How does a binder get a grip on a surface made mostly of β-strands? The site considered here, on the bacterial hydrogenase maturation factor HypA, offered backbone groups looking for hydrogen bonds, nonpolar side chains looking for cover, and glutamates that are costly to take out of water. A nanobody had to accommodate them all at once. Every structure and every effect on binding that follows was computed, and none was measured.

The target had this sequence: MHELPLTKSILEMAIKYAQRTDSRKVVTIVLRLGALRDIKKEWIQHYFNYISKGTIAEDAEILIIPDPIVCRCNDCGKDFEIDRDGYACEEILCPNCSTRNYTLISGTKFQIEGIEVI

The starting nanobody was: QVQLQESGGGLVQAGGSLRLSCTYSGQTFSLFRFGWFRQAPGKERETVATIRLYTGATQYADAVKGRFTISRDNAKDTVYLEMNSLKPEDTAVYYCASAEGFSRREEYDNWGQGTQVTVSS

Backbone model:
Amino acid sequence: MHELPLTKSILEMAIKYAQRTDSRKVVTIVLRLGALRDIKKEWIQHYFNYISKGTIAEDAEILIIPDPIVCRCNDCGKDFEIDRDGYACEEILCPNCSTRNYTLISGTKFQIEGIEVI
Amino acid sequence: QVQLQESGGGLVQAGGSLRLSCTYSGQTFSLFRFGWFRQAPGKERETVATIRLYTGATQYADAVKGRFTISRDNAKDTVYLEMNSLKPEDTAVYYCASAEGFSRREEYDNWGQGTQVTVSS
Repeated sequence: MHELPLTKSILEMAIKYAQRTDSRKVVTIVLRLGALRDIKKEWIQHYFNYISKGTIAEDAEILIIPDPIVCRCNDCGKDFEIDRDGYACEEILCPNCSTRNYTLISGTKFQIEGIEVI
Repeated sequence: QVQLQESGGGLVQAGGSLRLSCTYSGQTFSLFRFGWFRQAPGKERETVATIRLYTGATQYADAVKGRFTISRDNAKDTVYLEMNSLKPEDTAVYYCASAEGFSRREEYDNWGQGTQVTVSS
């Protein structure tokens, strides 16, 4: 339940960036969003539109880039991707060595990767 | 860092076609936009076409709309400019450029060396 404060933080960071670059408007914000996060893309844009009113980031487009679920096998060191439905299923094995001995290395990001200004 | 290399330029007769390629390499995970630009002798460099990485959205200069097509092949790390119905006015050095995620809309961080396109009548 940290997504609402994170969206407010995104707005704050976008405004700071535009101010530091002497820009008059934020037009696009690129957000990396983990596949393990239970957030609807449309909800982020709608909430952002509400909180951004009256700012130089008003109605900036939120562009979502997925952060896929990637695991690293602890036995062979290879990385492998699984989808969200597969992650919820405990039968996932390393495709190279069939072990259950692996570590999650991505899928939980919620961070700005870009801000486009004018 | 990101490196860009153009290819596919050359001499072509009016009405002809060329496809320019821009191969990119290096730390490409931060790229947000690509653009093709051109500069004729004695003229300002101008935007020809742009493409946004994650949406695929394209924009074209009025002078090339309907004749040129920008596209990206993620598997080959290449951006293309398909140029059809070429006119002598299209003669220029064509540049590929890319912009990272923190940028002004019209600013590009990385530029290729350019490739000459000459259209004869």

Numbering runs sequentially along each chain, with no antibody scheme. At the outset, the binder's CDR3 hydrogen-bonded to the backbone of the target's Ile115 and Val117, while binder arginines 33, 52 and 105 formed salt bridges with target Glu116. Each variant was made from the best design so far, which we will call the parent, and every edit was in the binder.

We began with F102Y, in CDR3. Phe102 had rested against the target's helical Tyr17 and the strand from Ile112 to Ile115. Predicted affinity fell. The complex could no longer be placed with confidence, so there were no new contacts to read, but a hydroxyl may have been unwelcome in this largely nonpolar spot.

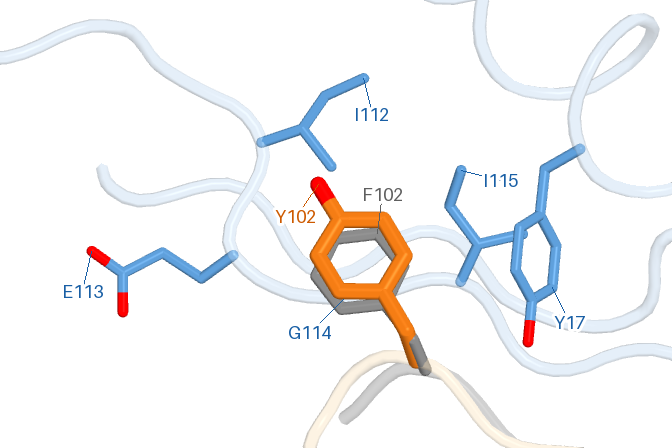
F102Y beside target Tyr17 and Ile112 to Ile115, with the old side chain gray, the new one orange and the target's residues blue. Throughout, dashed lines are the polar contacts of just the one model drawn; the text goes by what most predictions agree on, which may be fewer bonds.

F102M exchanged the same ring, lying on the same residues, for a flexible chain. The calculation strongly disfavored it, again without a dependable structure. Methionine is nonpolar too, so the site seemed to ask for the flat shape of phenylalanine as well.

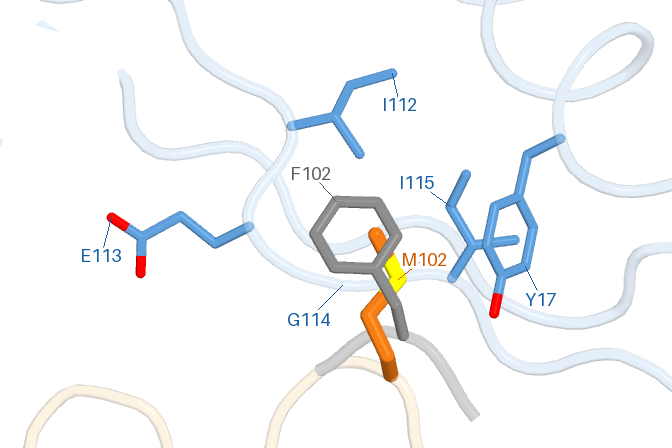
F102M with target Tyr17 and Ile112 to Ile115.

The next variant combined F32Y, A99R and S103G. Phe32, in CDR1, had touched target Thr28, Val30, Leu63 and Glu116. In CDR3, Ala99 had no lasting contact, and Ser103 bonded backbone to backbone with Ile115 and Val117. The set was predicted to be helpful and became the parent. Tyr32 lay against Val30 and Glu116 and hydrogen-bonded to the latter, Arg99 formed a salt bridge with that same glutamate, and Gly103 kept the strand bonds while its backbone also reached Tyr17. Binder Arg52 let go of Glu116, and Arg105 of Ile118. Better pairing of the glutamate plausibly helped, though no edit could be credited alone.

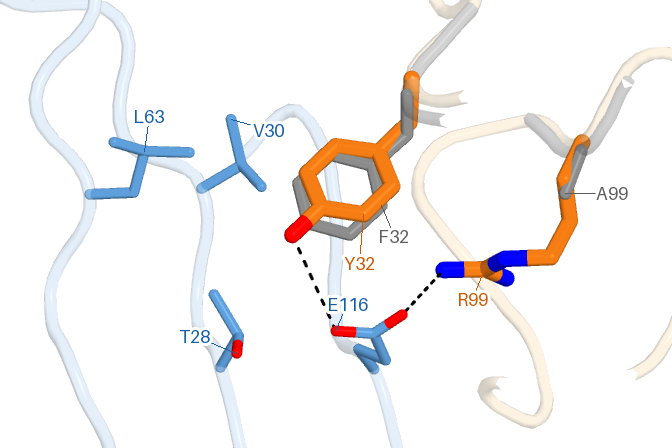
F32Y and A99R near target Thr28, Val30, Leu63 and Glu116.

Then came Y32D, T55S and R99K. Tyr32 and Arg99 had both engaged target Glu116, while Thr55, in CDR2, leaned on target Leu63. Predicted affinity dropped sharply, and the binder's position became uncertain. An aspartate beside Glu116 would be expected to repel it, although the other edits may have shared the blame.

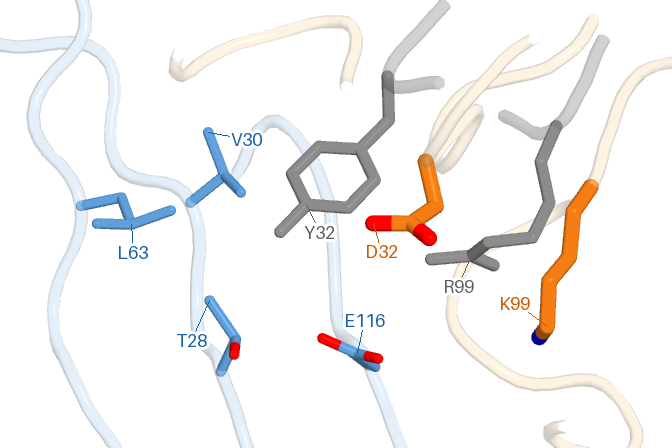
Y32D and R99K among target Thr28, Val30, Leu63 and Glu116.

Y32K, G101H and F102L were tried together. They replaced the tyrosine on target Val30 and Glu116, a glycine bonded to the backbone of Ile115, and the ring beside Tyr17. This was predicted to be very harmful, and no reliable arrangement emerged. Giving up both aromatic rings probably cost more packing than lysine and leucine could restore.

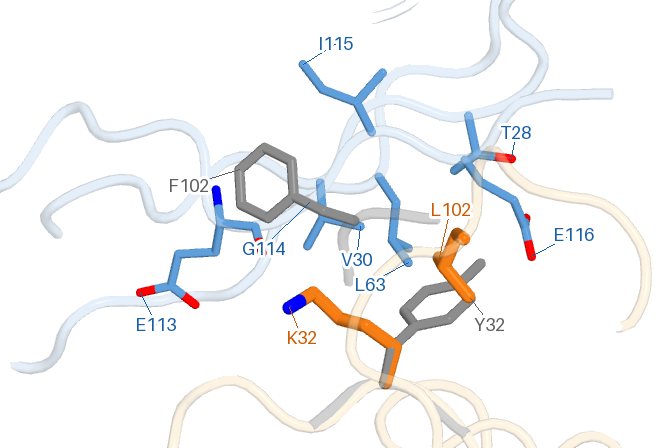
F102L and Y32K laid onto the parent's pose, with target Val30 and Glu113 to Glu116 among the residues drawn.

R33T and R105W followed. Both arginines had formed salt bridges with target Glu116, and Arg105 also touched Val27 and bonded to the backbone of Val117. The pair was heavily disfavored by the calculation. With no trustworthy model to inspect, we could only suspect the loss of positive charge around the glutamate, or the bulk of tryptophan.

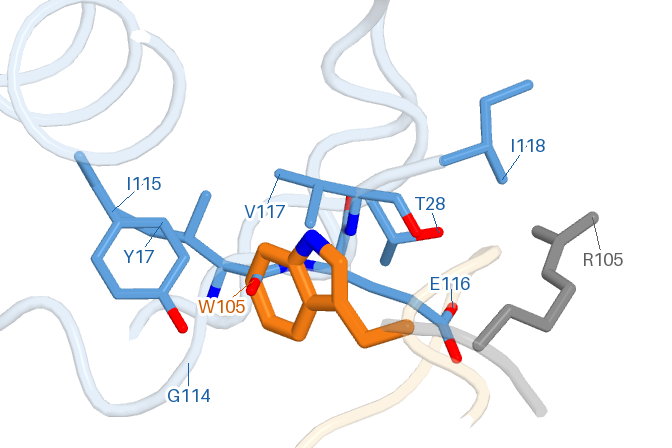
R105W laid onto the parent's pose, near target Gly114 to Ile118.

T55K changed only the threonine that leaned on target Leu63. Predicted affinity rose, and this variant took over as parent. Lys55 still lay on Leu63 and showed no new partner, so the contacts did not explain the gain. A general attraction to nearby target Glu61 was one possibility.

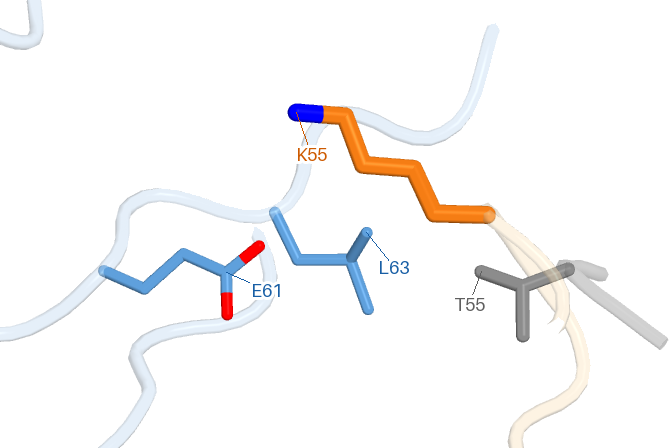
T55K beside target Glu61 and Leu63.

Staying in CDR2, we came to R52L and Y54W. By now Arg52 formed a salt bridge with target Glu61 and touched Leu63, while Tyr54 covered Leu63 and Ile65. The calculation disfavored the pair. Leu52 made no stable contact, Trp54 kept only Ile65, and binder Tyr32 lost its hydrogen bond to Glu116. Although Lys55 picked up Glu61 and Arg99 settled against Glu116, this apparently did not make up for the losses.

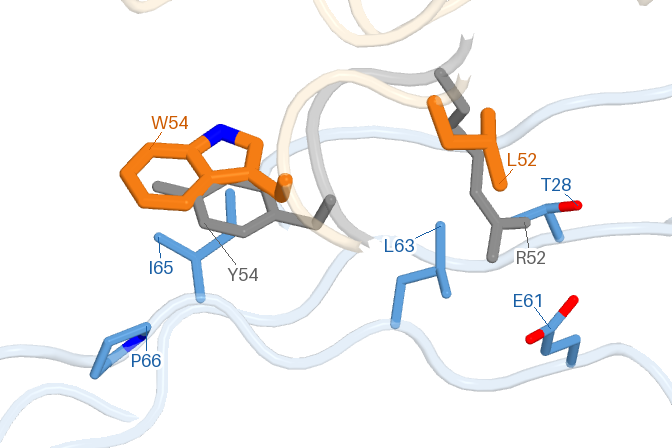
Y54W and R52L near target Glu61, Leu63 and Ile65.

Y54V and R99H replaced that same tyrosine on target Leu63 and Ile65, along with an arginine paired with Glu116. Here predicted affinity fell steeply. Val54 still touched both nonpolar residues, but His99 found no steady partner, and binder Arg104 lost its hydrogen bond to the backbone of target Thr21. Histidine is shorter than arginine and mostly neutral, so the missing salt bridge was a likely cause, though the smaller valine could have contributed.

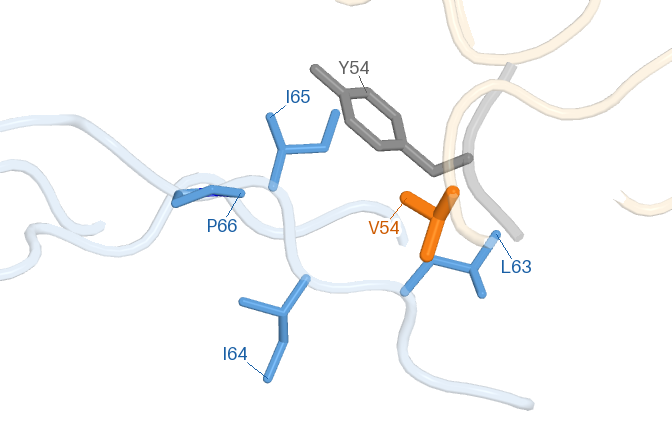
Y54V beside target Leu63 to Pro66.

R33N, R52Y and R99K all replaced arginines, those at 33 and 99 paired with target Glu116 and the one at 52 with Glu61 and Leu63. The combination was predicted to be severely harmful, leaving the binder without a credible placement. Lysine preserved the charge at 99, but the other substitutions were neutral, and the acidic surface was probably left short of partners.

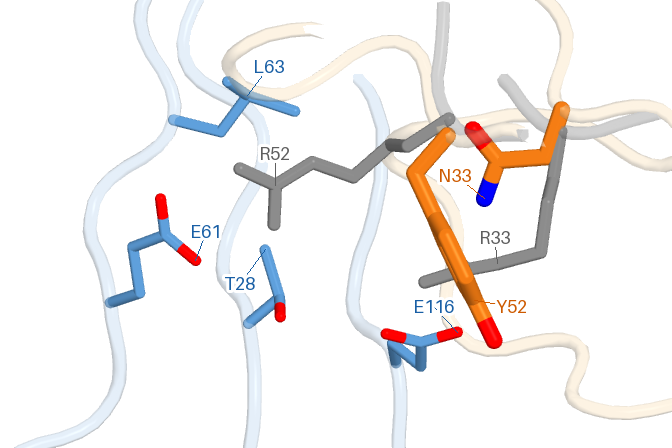
R52Y and R33N laid onto the parent's pose, with target Thr28, Glu61, Leu63 and Glu116.

R105V altered another arginine, which in this parent lay against target Glu116, without a salt bridge, and bonded to the backbone of Val117. The edit was predicted to be harmless, but with no gain it was not kept. Val105 retained those contacts and added Ile118, while binder Tyr32 lost its hydrogen bond. Valine suits a β-strand, and the backbone bond did not require an arginine.

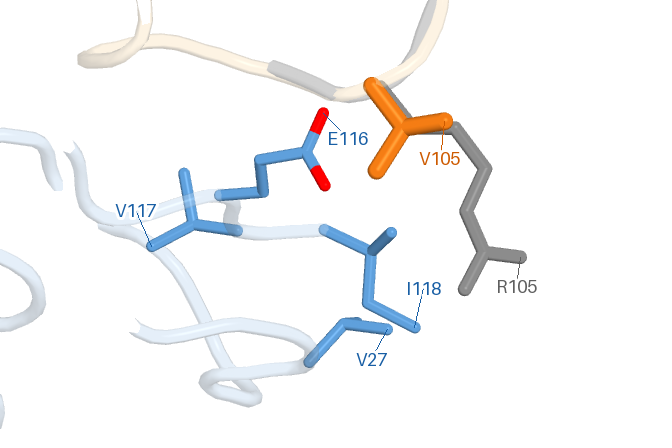
R105V with target Val27 and Glu116 to Ile118.

S30D and E100G changed binder residues in CDR1 and CDR3 that had no persistent contact with the target. The calculation favored this variant, and both edits were carried forward. Neither new residue made a steady contact either, so the interface offered no direct explanation. Perhaps it helped to move a negative charge out of the loop facing the target's glutamates, or to give that loop the freedom of glycine.

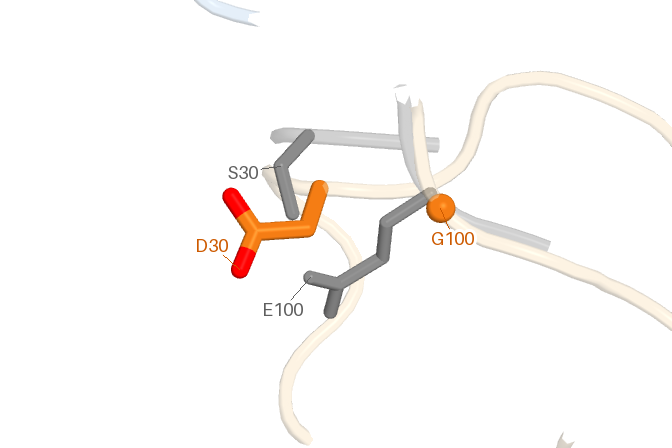
S30D and E100G, with no target residue close enough to be drawn.

G100Y and G103S then replaced a glycine that stood clear of the target and another whose backbone bonded to target Tyr17, Ile115 and Val117. Predicted affinity fell a long way, and the modelled complex became unreliable. Side chains here may have crowded or stiffened the loop. Serine had been accommodated at 103 in the starting design, however, so it could not simply be ruled out.

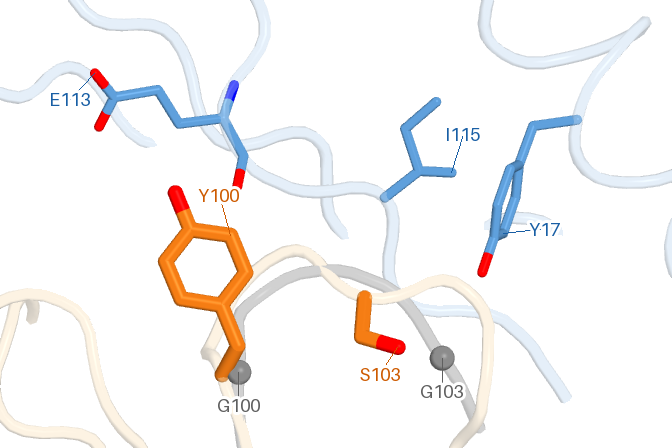
G103S and G100Y laid onto the parent's pose, near target Tyr17, Glu113 and Ile115.

G101K came paired with R105V. Gly101 had bonded to the backbone of target Ile115. Arg105, in the current parent, touched Val27, formed a salt bridge with Glu116 and bonded to Val117. Predicted affinity hardly moved, and the parent stayed. Both backbone bonds survived, and Val105 lay on Glu116 and Ile118. Lys101 touched target Glu113 but also approached the like charge of target Arg32, so benefit and penalty may have cancelled.

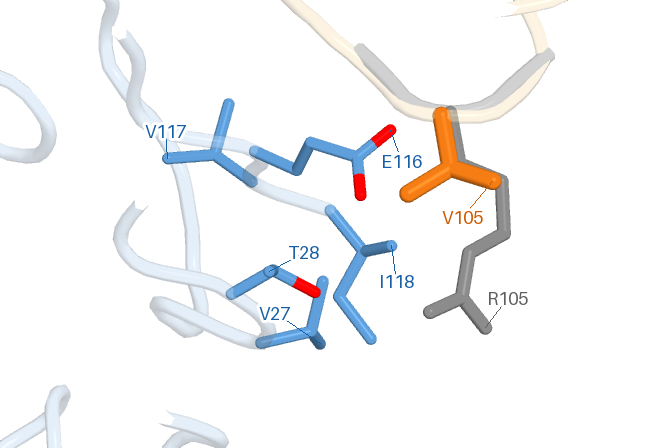
R105V near target Val27, Thr28 and Glu116 to Ile118.

R105V was also made alone in this parent, removing the same arginine from target Val27 and Glu116. It too was predicted to be harmless, and was not adopted. Valine held the Val117 backbone bond and packed against Glu116 and Ile118, while binder Tyr32 again lost its hydrogen bond. With Arg33 and Arg99 still serving the glutamate, this additional salt bridge appeared dispensable.

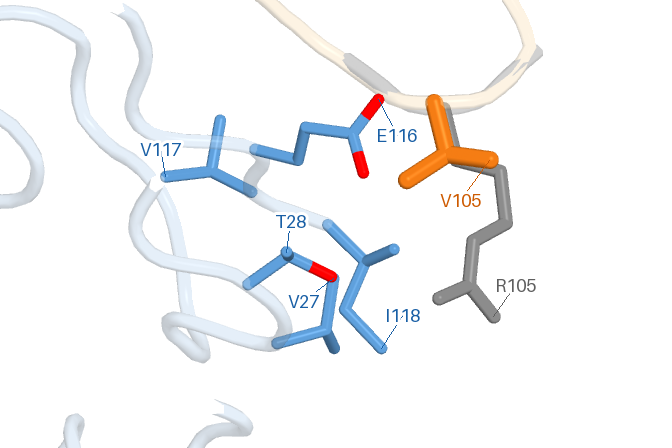
R105V on its own, with target Val27, Thr28 and Glu116 to Ile118.

R52I and F102S took the arginine from target Glu61 and Leu63, and the ring from Tyr17 and Ile112 to Ile115. The calculation came down strongly against them. Ile52 only grazed Leu63, and Ser102 offered just a hydrogen bond to the backbone of Ile115. Binder Lys55 stepped in at Glu61 and Arg99 pressed against Glu116, but neither was likely to replace the lost aromatic packing.

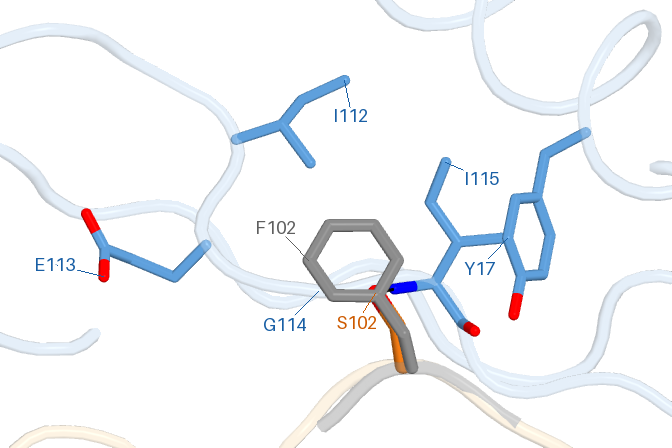
F102S with target Tyr17 and Ile112 to Ile115.

In CDR1, Y32W and R33T replaced the tyrosine that covered target Val30 and hydrogen-bonded to Glu116, and the arginine paired with that glutamate. These edits were predicted to be harmful. Trp32 kept only Val30, and Thr33 had no lasting contact. Binder Arg99 packed against Glu116, but the glutamate had lost polar partners, which probably accounted for the decline.

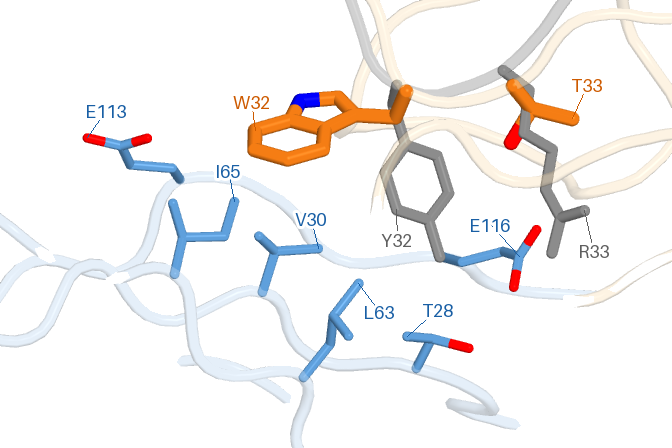
Y32W and R33T, with target Val30, Leu63 and Glu116 among the residues drawn.

The best design overall therefore carried S30D, F32Y, T55K, A99R, E100G and S103G. Its predicted binding was far better than at the start, although the modelled interface was only moderately confident.

Its sequence was: QVQLQESGGGLVQAGGSLRLSCTYSGQTFDLYRFGWFRQAPGKERETVATIRLYKGATQYADAVKGRFTISRDNAKDTVYLEMNSLKPEDTAVYYCASRGGFGRREEYDNWGQGTQVTVSS

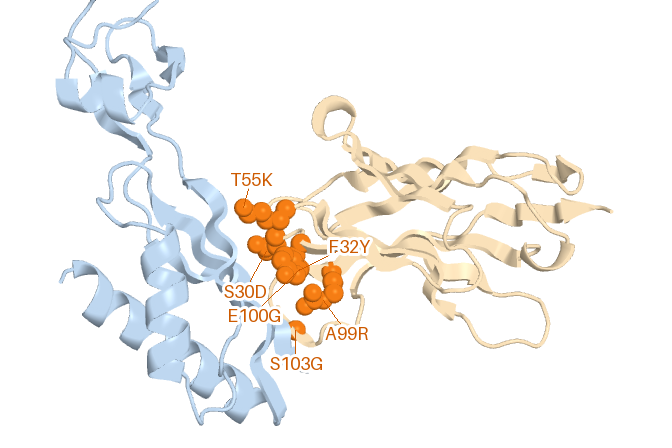
The whole final complex, with the target pale blue, the binder pale orange and the side chains that differ from the start as orange spheres.

So what did this target want? The predictions favored a CDR3 whose backbone at 101, 103 and 105 paired with target Ile115 and Val117, with phenylalanine at 102 lying between Tyr17 and the strand. They favored surrounding target Glu116 with binder Tyr32, Arg33 and Arg99. In CDR2, they favored arginine at 52 for target Glu61, tyrosine at 54 over Leu63 and Ile65, and the longer, positive lysine at 55. Glycines at 100 and 103 and aspartate at 30 belonged to the favored combination, though their separate contributions remained unknown, and position 105 accepted valine as readily as arginine.

The changes to avoid, according to these predictions, were replacing Phe102, even with tyrosine, and, on the evidence of combined edits, putting an acid next to Glu116 or removing the arginines at 33, 52 and 99 that met the target's negative charges.